Designing a minibinder against a bacterial TfoX N-terminal domain-containing protein

How does a small helical protein grip a surface that is partly oily and partly charged? This site on a bacterial TfoX N-terminal domain-containing protein mixes aromatic rings and flexible methionines with lysines and arginines. A binder must displace water while compensating any polar group it buries.

Target sequence: MKRRKGCTEQKMFGGVCFMINGNMCVGPWKGSLIVRLAKEDHEKTQSLPHAKPMDITGRVMKGWARIEPAGISDDDDLKTWIDRAAKHARSLPAK

Starting binder: SEEEMRRYRMLRRRLSAAYDVTEELKRIVRGSRRAIRALEELQVAIMKAYYAAAPELAELEEEQ

Computed backbone of the complex, before any changes:
Amino acid sequence: MKRRKGCTEQKMFGGVCFMINGNMCVGPWKGSLIVRLAKEDHEKTQSLPHAKPMDITGRVMKGWARIEPAGISDDDDLKTWIDRAAKHARSLPAK
Amino acid sequence: SEEEMRRYRMLRRRLSAAYDVTEELKRIVRGSRRAIRALEELQVAIMKAYYAAAPELAELEEEQ
């Protein structure tokens, strides 16, 4: 994955976490990808293939999604999800 | 508050470090299926705590 300005990539939990300007962009969960997207897009995101609510904490985290492995097994699909999350993270104030 | 954000950043850092320790522990006990399974359950709990706190930290940082 190419590095981008303001972007930080780090390994954690047996996978990769990607931060943009101090805001979490994507993170790992047992082969799934955790993505942070806009709260107002929550229902739209859930209509996309392989996107599930981020509810591993016992509550649904609005705006966040868990992308099942089938939805990121293709590198182009993975890049699309990362790009969506990065676009949201860049719309936030820098930390 | 700035103090609250500092606490959440510390929490995130500590949880990541704790996960790394559990990986080391799994290598130590690699011949014990029960110990491995228990450590994997601990890893799941660590990850859940991390993700439970992450959106709260992000929102505190946005409020500055």
């Amino acid at each position: 994955m190419k590095r981008r300005k303001g972007c930080t990539e780090q390994k954690m939990f047996g996978g990769v976490c990607f931060m943009i300007n101090g805001n979490m962009c994507v993170g790992p969960w047992k082969g799934s990808l955790i993505v942070r997207l806009a709260k107002e897009d929550h229902e739209k995101t859930q209509s996309l293939p392989h996107a599930k609510p981020m509810d591993i904490t016992g509550r649904v985290m609005k705006g966040w999604a868990r992308i099942e492995p089938a939805g990121i097994s293709d590198d182009d699909d993975l890049k699309t999800w990362i790009d969506r999350a990065a676009k949201h993270a860049r719309s936030l104030p820098a930390k | 508050s700035e103090e609250e954000m500092r606490r959440y950043r510390m929490l995130r850092r500590r949880l990541s470090a704790a996960y790394d320790v559990t990986e080391e522990l799994k290598r130590i006990v690699r011949g014990s299926r029960r110990a491995i399974r228990a450590l994997e359950e601990l890893q799941v709990a660590i990850m859940k705590a991390y993700y439970a706190a992450a959106p709260e930290l992000a929102e505190l940082e946005e409020e500055q």

Every structure and outcome here comes from computational prediction, with no binding measured. Each mutant is built on and compared with the template, the best design so far.

1. Problem: Binder Tyr50 rests against target Met12, Phe13 and Met24. Its neighbour Tyr51 contacts target Phe13, Met24, Trp29, Ile34, Met54 and Ile56, and hydrogen-bonds to the backbone of Pro28. Is tyrosine 50 to isoleucine, with tyrosine 51 to methionine, an upgrade for binding? Solution: No, it is a predicted downgrade, and the template stays. The mutant has no reliable placement on the target. Losing two rings and a hydrogen bond probably matters, but we cannot separate the mutations.

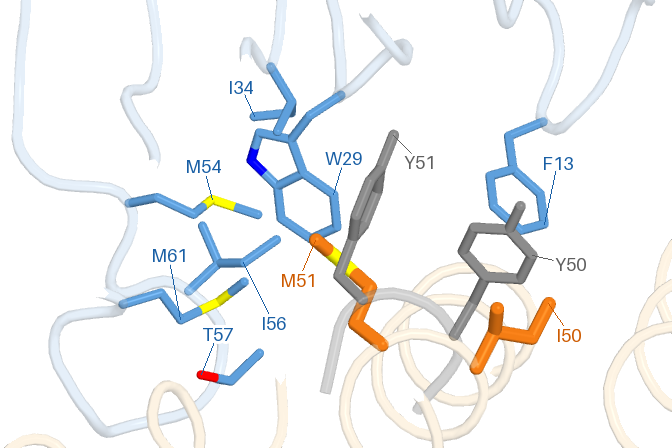
Tyrosine 50 to isoleucine and tyrosine 51 to methionine, overlaid on the earlier pose, with old side chains gray, new ones orange, and target residues including Phe13 and Trp29 blue. Here and below, any dashes link polar atoms that lie close in one sampled model; the description keeps to bonds found in a majority of the models.

2. Problem: Binder Val44 grazes target Trp29 and Lys30, Met47 lies against target Phe13 and Trp29, and Pro55 meets target Met61. What do valine 44 to methionine, methionine 47 to glutamate and proline 55 to isoleucine do to affinity? Solution: They leave predicted affinity about unchanged and are not kept. Met44 reaches target Lys30, Glu47 retains both aromatic partners, and Ile55 adds target Trp64. Binder Tyr19 loses its hydrogen bond to target Phe13, so gains and losses may cancel.

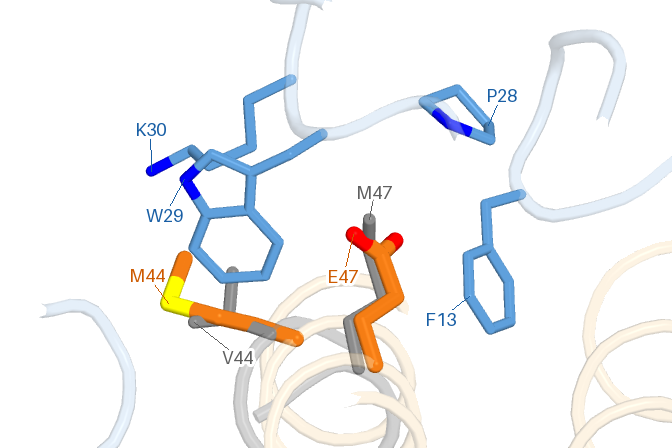
Methionine 47 to glutamate and valine 44 to methionine, beside target Phe13, Trp29 and Lys30.

3. Problem: Binder Arg12 brushes target Met19, Tyr51 occupies its hydrophobic patch, and Glu62 pairs with target Arg36 while touching Leu92. Is a mutant combining arginine 12 to proline, tyrosine 51 to phenylalanine and glutamate 62 to arginine worse at binding? Solution: Yes, it is predicted to be worse, and we discard it. Its position is uncertain. Each mutation is suspect: proline disrupts helices, phenylalanine lacks the hydroxyl, and arginine could repel target Arg36.

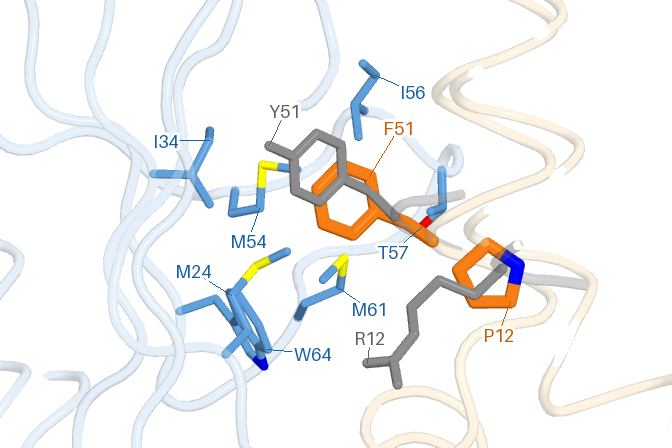
Tyrosine 51 to phenylalanine and arginine 12 to proline, with target Met24, Ile34 and Trp64.

4. Problem: Binder Met47, on the second helix, touches the rings of target Phe13 and Trp29. Does methionine 47 to lysine reduce affinity? Solution: Yes, computed affinity seems to decrease, so methionine stays. No dependable complex emerges. Glutamate is tolerated here in mutant 2, alongside other mutations, so the trouble may be specifically positive charge near target Lys30.

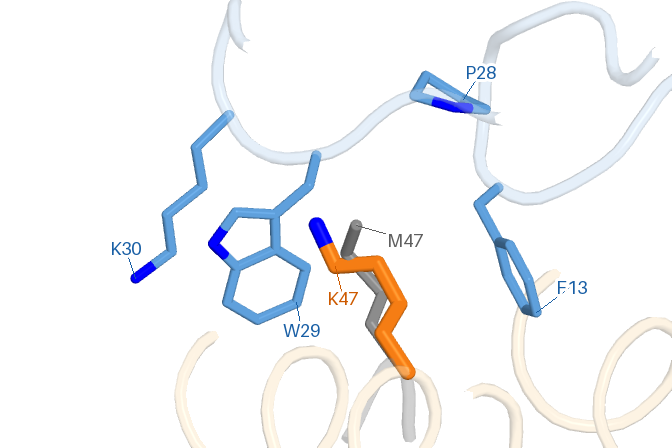
Methionine 47 to lysine, near target Phe13, Trp29 and Lys30.

5. Problem: Next along, binder Lys48 leans on target Trp29. Is lysine 48 to threonine an upgrade over the template? Solution: No, it is a sideways move in predicted binding and is not adopted. Threonine only skims target Trp29, Ile56 and Thr57. Binder Val44 settles against target Trp29 and Lys30, perhaps compensating, while Tyr19 loses its hydrogen bond. The long lysine appears dispensable.

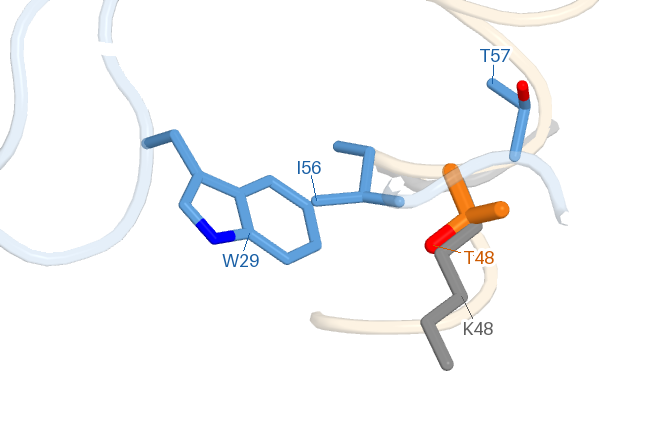
Lysine 48 to threonine, with target Trp29, Ile56 and Thr57.

6. Problem: Binder Val44 lightly touches target Trp29 and Lys30, and Ile46 just reaches target Phe13. Can you tell me what valine 44 to methionine plus isoleucine 46 to glutamate does to affinity? Solution: It lowers predicted affinity sharply, leaving no trustworthy pose, and the template stands. Met44 is tolerated in mutant 2, so suspicion falls on Glu46, which may disturb the binder's own packing. The faint original contacts do not explain the loss.

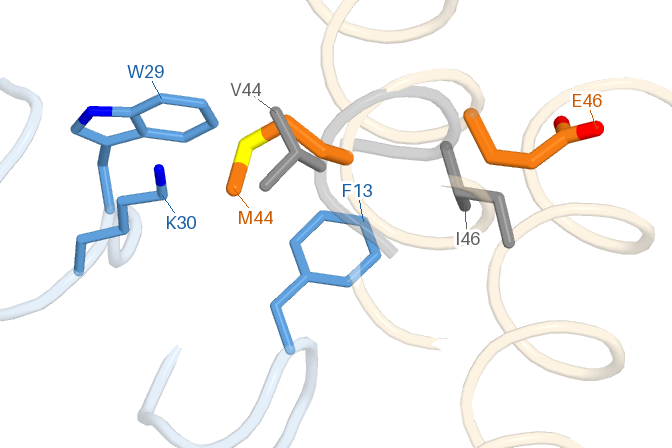
Valine 44 to methionine and isoleucine 46 to glutamate, overlaid on the earlier pose by target Phe13, Trp29 and Lys30.

7. Problem: From the binder's first helix, Tyr19 presses on target Phe13 and hydrogen-bonds to its backbone. Is the tyrosine 19 to leucine mutant worse at binding? Solution: Yes, modelled binding is worse, so tyrosine remains. The mutant cannot be placed with confidence. Leucine is hydrophobic, but its side chain offers neither a ring nor a hydrogen bond, and either omission could matter.

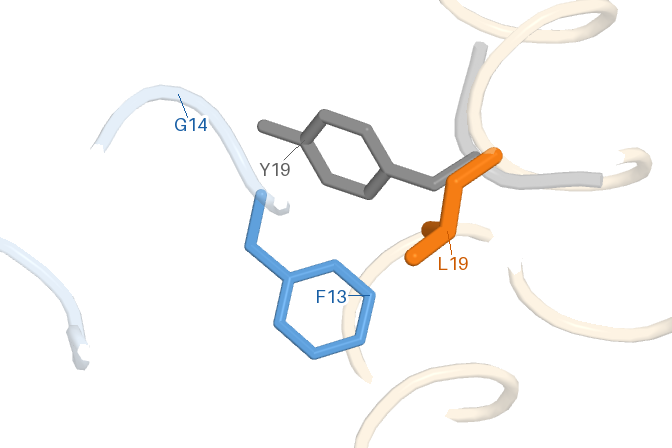
Tyrosine 19 to leucine, overlaid on the earlier pose beside target Phe13 and Gly14.

8. Problem: Binder Tyr51 bonds to the backbone of target Pro28 amid hydrophobic contacts, and Glu62 forms a salt bridge with target Arg36. Does tyrosine 51 to methionine, with glutamate 62 to glutamine, reduce affinity? Solution: Yes, predicted affinity falls, and neither is kept. The bound arrangement is unresolved. Methionine cannot replace the hydroxyl and glutamine carries no charge, so both may contribute.

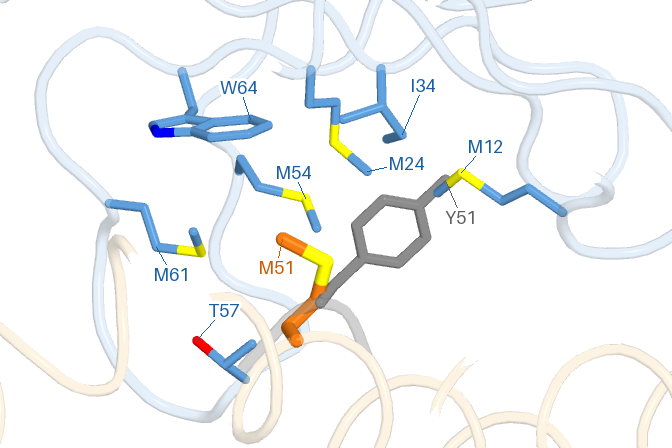
Tyrosine 51 to methionine, among target Met24, Ile34, Met54 and Trp64.

9. Problem: Binder Ser16, on the first helix, scarcely reaches target Met12 and Phe13. Is serine 16 to methionine an upgrade for binding? Solution: Yes, it is a predicted upgrade and becomes the template. Met16 now nestles against both residues. A longer, nonpolar side chain probably covers oily surface that serine leaves open.

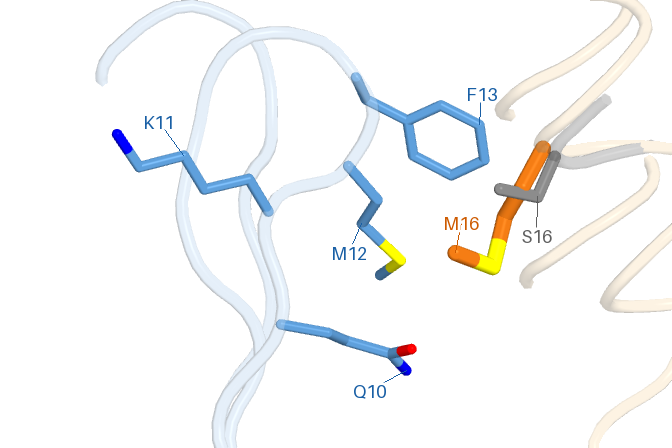
Serine 16 to methionine, beside target Met12 and Phe13.

10. Problem: Binder Ala54 touches target Trp64, while Pro55 has no consistent partner in this template. What do alanine 54 to tyrosine and proline 55 to glycine do to affinity? Solution: They raise predicted affinity, and both carry forward. Tyr54 contacts target Met24 and Trp64 and hydrogen-bonds to the Met24 backbone, while Gly55 grazes target Met61. Binder Glu61 gains a salt bridge to target Lys95, though Tyr51 loses target Trp29 and Ile56. The new tyrosine plausibly helps, but removing proline may also relax the helix.

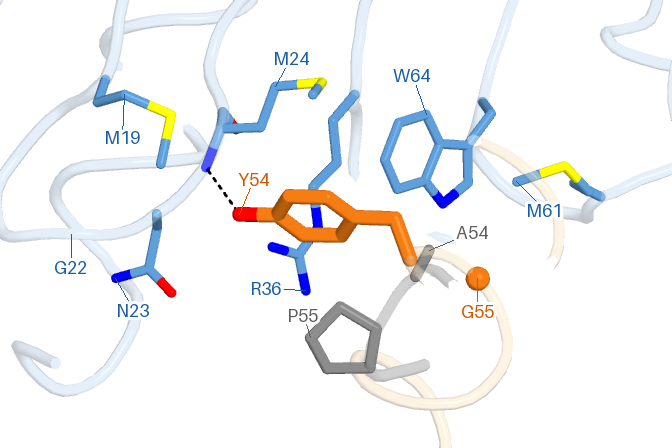
Alanine 54 to tyrosine and proline 55 to glycine, with target Met24, Met61 and Trp64.

11. Problem: Binder Tyr51 now lies against target Met24, Ile34 and Met54, still bonded to Pro28. Is the tyrosine 51 to isoleucine mutant worse at binding than the template? Solution: Yes, it is predicted to be far worse and is dropped. No convincing pose remains. Short, branched isoleucine probably cannot fill the space, and it has no hydroxyl to offer the target backbone.

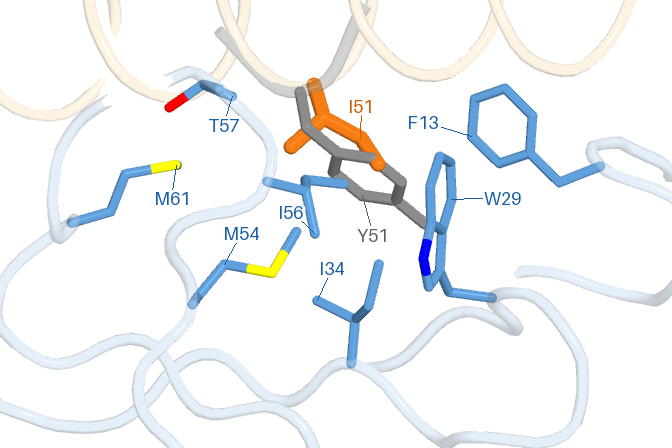
Tyrosine 51 to isoleucine, among target Phe13, Ile34 and Met54.

12. Problem: Binder Met47 contacts target Phe13 and Trp29, Ala52 meets target Thr57, and Ala58 brushes target Arg36. Do methionine 47 to phenylalanine, alanine 52 to leucine and alanine 58 to threonine reduce affinity? Solution: Yes, computed affinity seems to decrease, so the template holds. Phe47 adds target Pro28, Leu52 keeps target Thr57, and Thr58 rests on target Arg36. Binder Tyr19 and Tyr51 gain contacts, but Met16 loses target Phe13 and Glu61 stops packing against target Lys95. Extra bulk may shift the fit, though the contacts give no clear explanation.

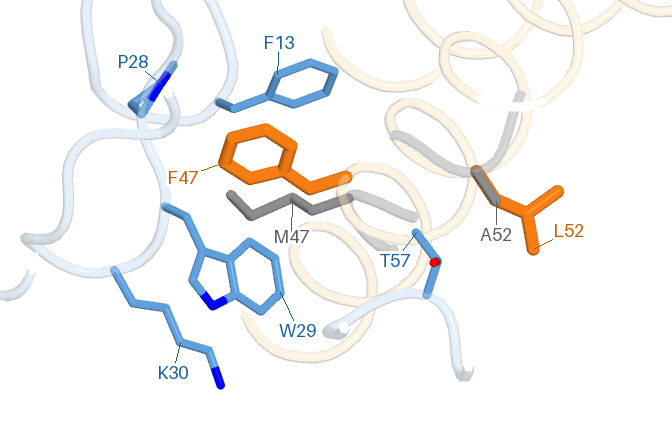
Methionine 47 to phenylalanine and alanine 52 to leucine, with target Phe13, Pro28, Trp29 and Thr57.

13. Problem: Binder Ala58, late in the second helix, makes only glancing contact with target Arg36. Is alanine 58 to glutamate an upgrade? Solution: Yes, predicted binding improves, giving a new template. Glu58 forms a salt bridge with target Arg36 and a hydrogen bond with Trp64, and binder Tyr51 picks up target Ile56 and Trp64. These gains apparently outweigh the lost bridges from binder Glu59 to target Lys39 and binder Glu62 to target Arg36.

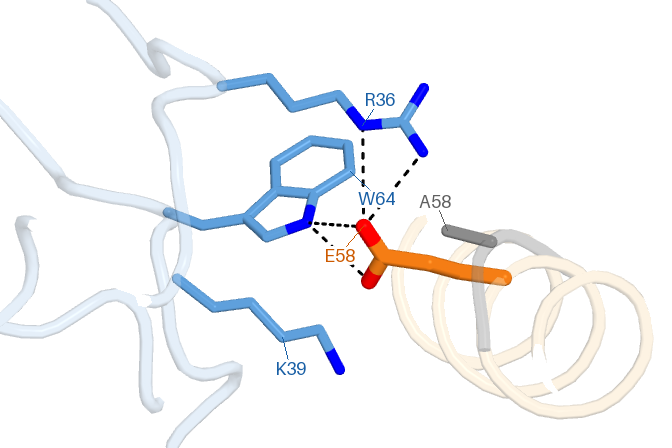
Alanine 58 to glutamate, near target Arg36, Lys39 and Trp64.

14. Problem: Binder Ala45 sits on the second helix without a lasting target contact. Can you tell me what alanine 45 to lysine does to affinity? Solution: It leaves expected affinity essentially unchanged, and alanine stays. Lysine finds no steady partner either, presumably because this position faces away from the target.

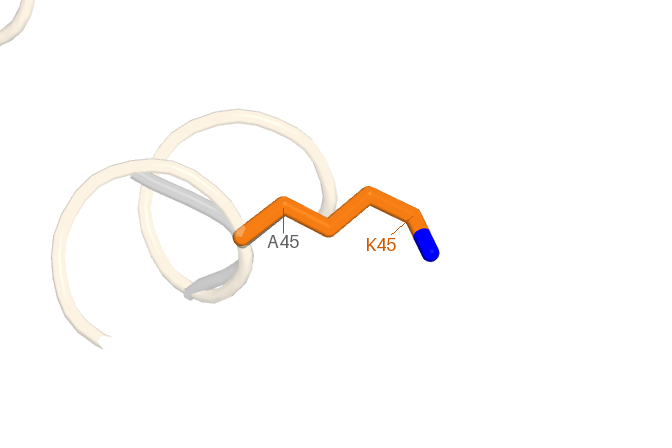
Alanine 45 to lysine, with no target residue close enough to draw.

15. Problem: Binder Tyr51 touches target Met24, Ile34, Met54, Ile56 and Trp64 and bonds to the Pro28 backbone. Is the tyrosine 51 to phenylalanine mutant worse at binding? Solution: Yes, modelled binding is far worse, and we retain tyrosine. Phenylalanine keeps all those hydrophobic partners and even adds target Phe13, but the hydrogen bond disappears. Since only the hydroxyl is removed, that bond looks crucial, consistent with the losses in every other mutant that replaces Tyr51.

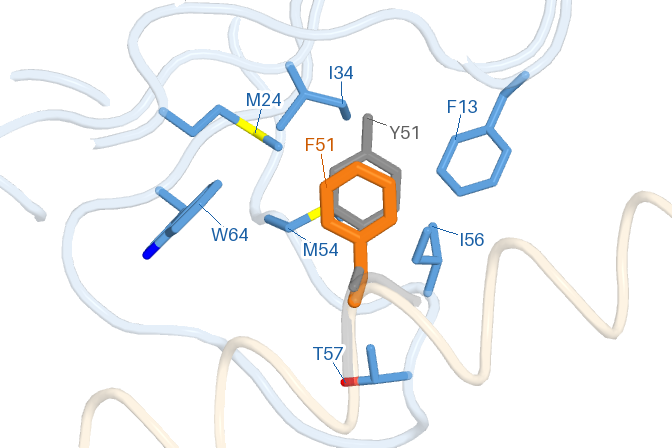
Tyrosine 51 to phenylalanine, among target Phe13, Met24, Ile34 and Trp64.

16. Problem: Binder Arg12, in the first helix, and Ser32, in the loop, lack steady target contacts, while Val44 skims target Trp29 and Lys30. Do arginine 12 to methionine, serine 32 to asparagine and valine 44 to aspartate reduce affinity? Solution: No, predicted affinity increases, and all three are kept. Asp44 lies against target Trp29 and forms a salt bridge with Lys30, while the other two make no lasting contact. Binder Lys48 reaches target Ile56, Tyr54 hydrogen-bonds to target Arg36, and Glu59 regains target Lys39. Charge pairing by Asp44 is a plausible cause, though no mutant isolates it.

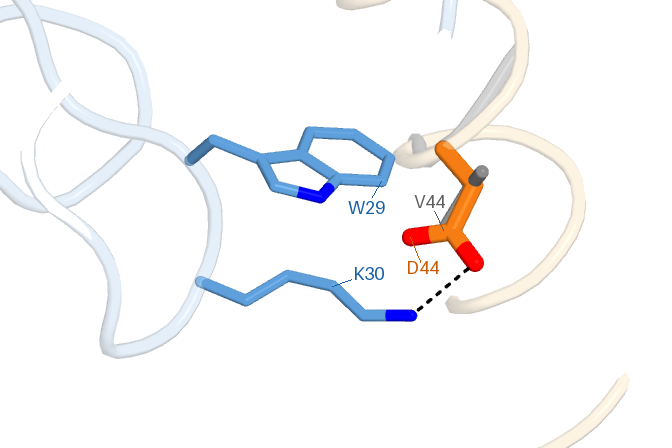
Valine 44 to aspartate, beside target Trp29 and Lys30.

The best design is mutant 16, which also inherits the mutations of mutants 9, 10 and 13. It is predicted to bind far better than the starting binder, with a confidently modelled interface.

Final sequence: SEEEMRRYRMLMRRLMAAYDVTEELKRIVRGNRRAIRALEELQDAIMKAYYAAYGELEELEEEQ

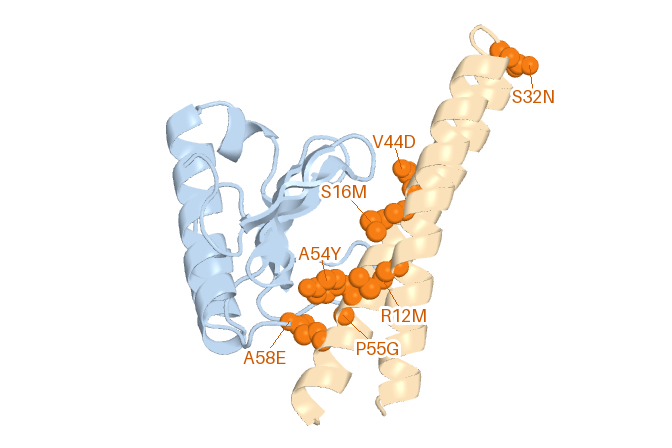
The whole final complex, with the target pale blue, the binder pale orange, and side chains that differ from the start as orange spheres.

So what does this target want? The predictions favor tyrosines that cover hydrophobic surface while hydrogen-bonding to the target backbone: above all binder Tyr51 at target Pro28, along with Tyr19 at target Phe13 and probably Tyr54, introduced with Gly55, at target Met24. Around target Phe13 they favor nonpolar packing, supplied by binder Met16, Met47 and Tyr50.

At the edges, they favor acidic side chains facing the target's positive charges. Binder Glu58 against target Arg36 is the clearest case, accompanied by Asp44 against target Lys30. In the final model, binder Glu56 also pairs with target Arg59, Glu59 and Glu62 with target Lys39, and Glu61 with target Lys95.

The predictions argue against replacing binder Tyr51, trading Tyr19 for leucine, putting lysine at position 47 and, less certainly, putting glutamate at position 46. Added bulk is no guarantee of improvement, and at position 51 extra packing does not make up for a lost hydrogen bond.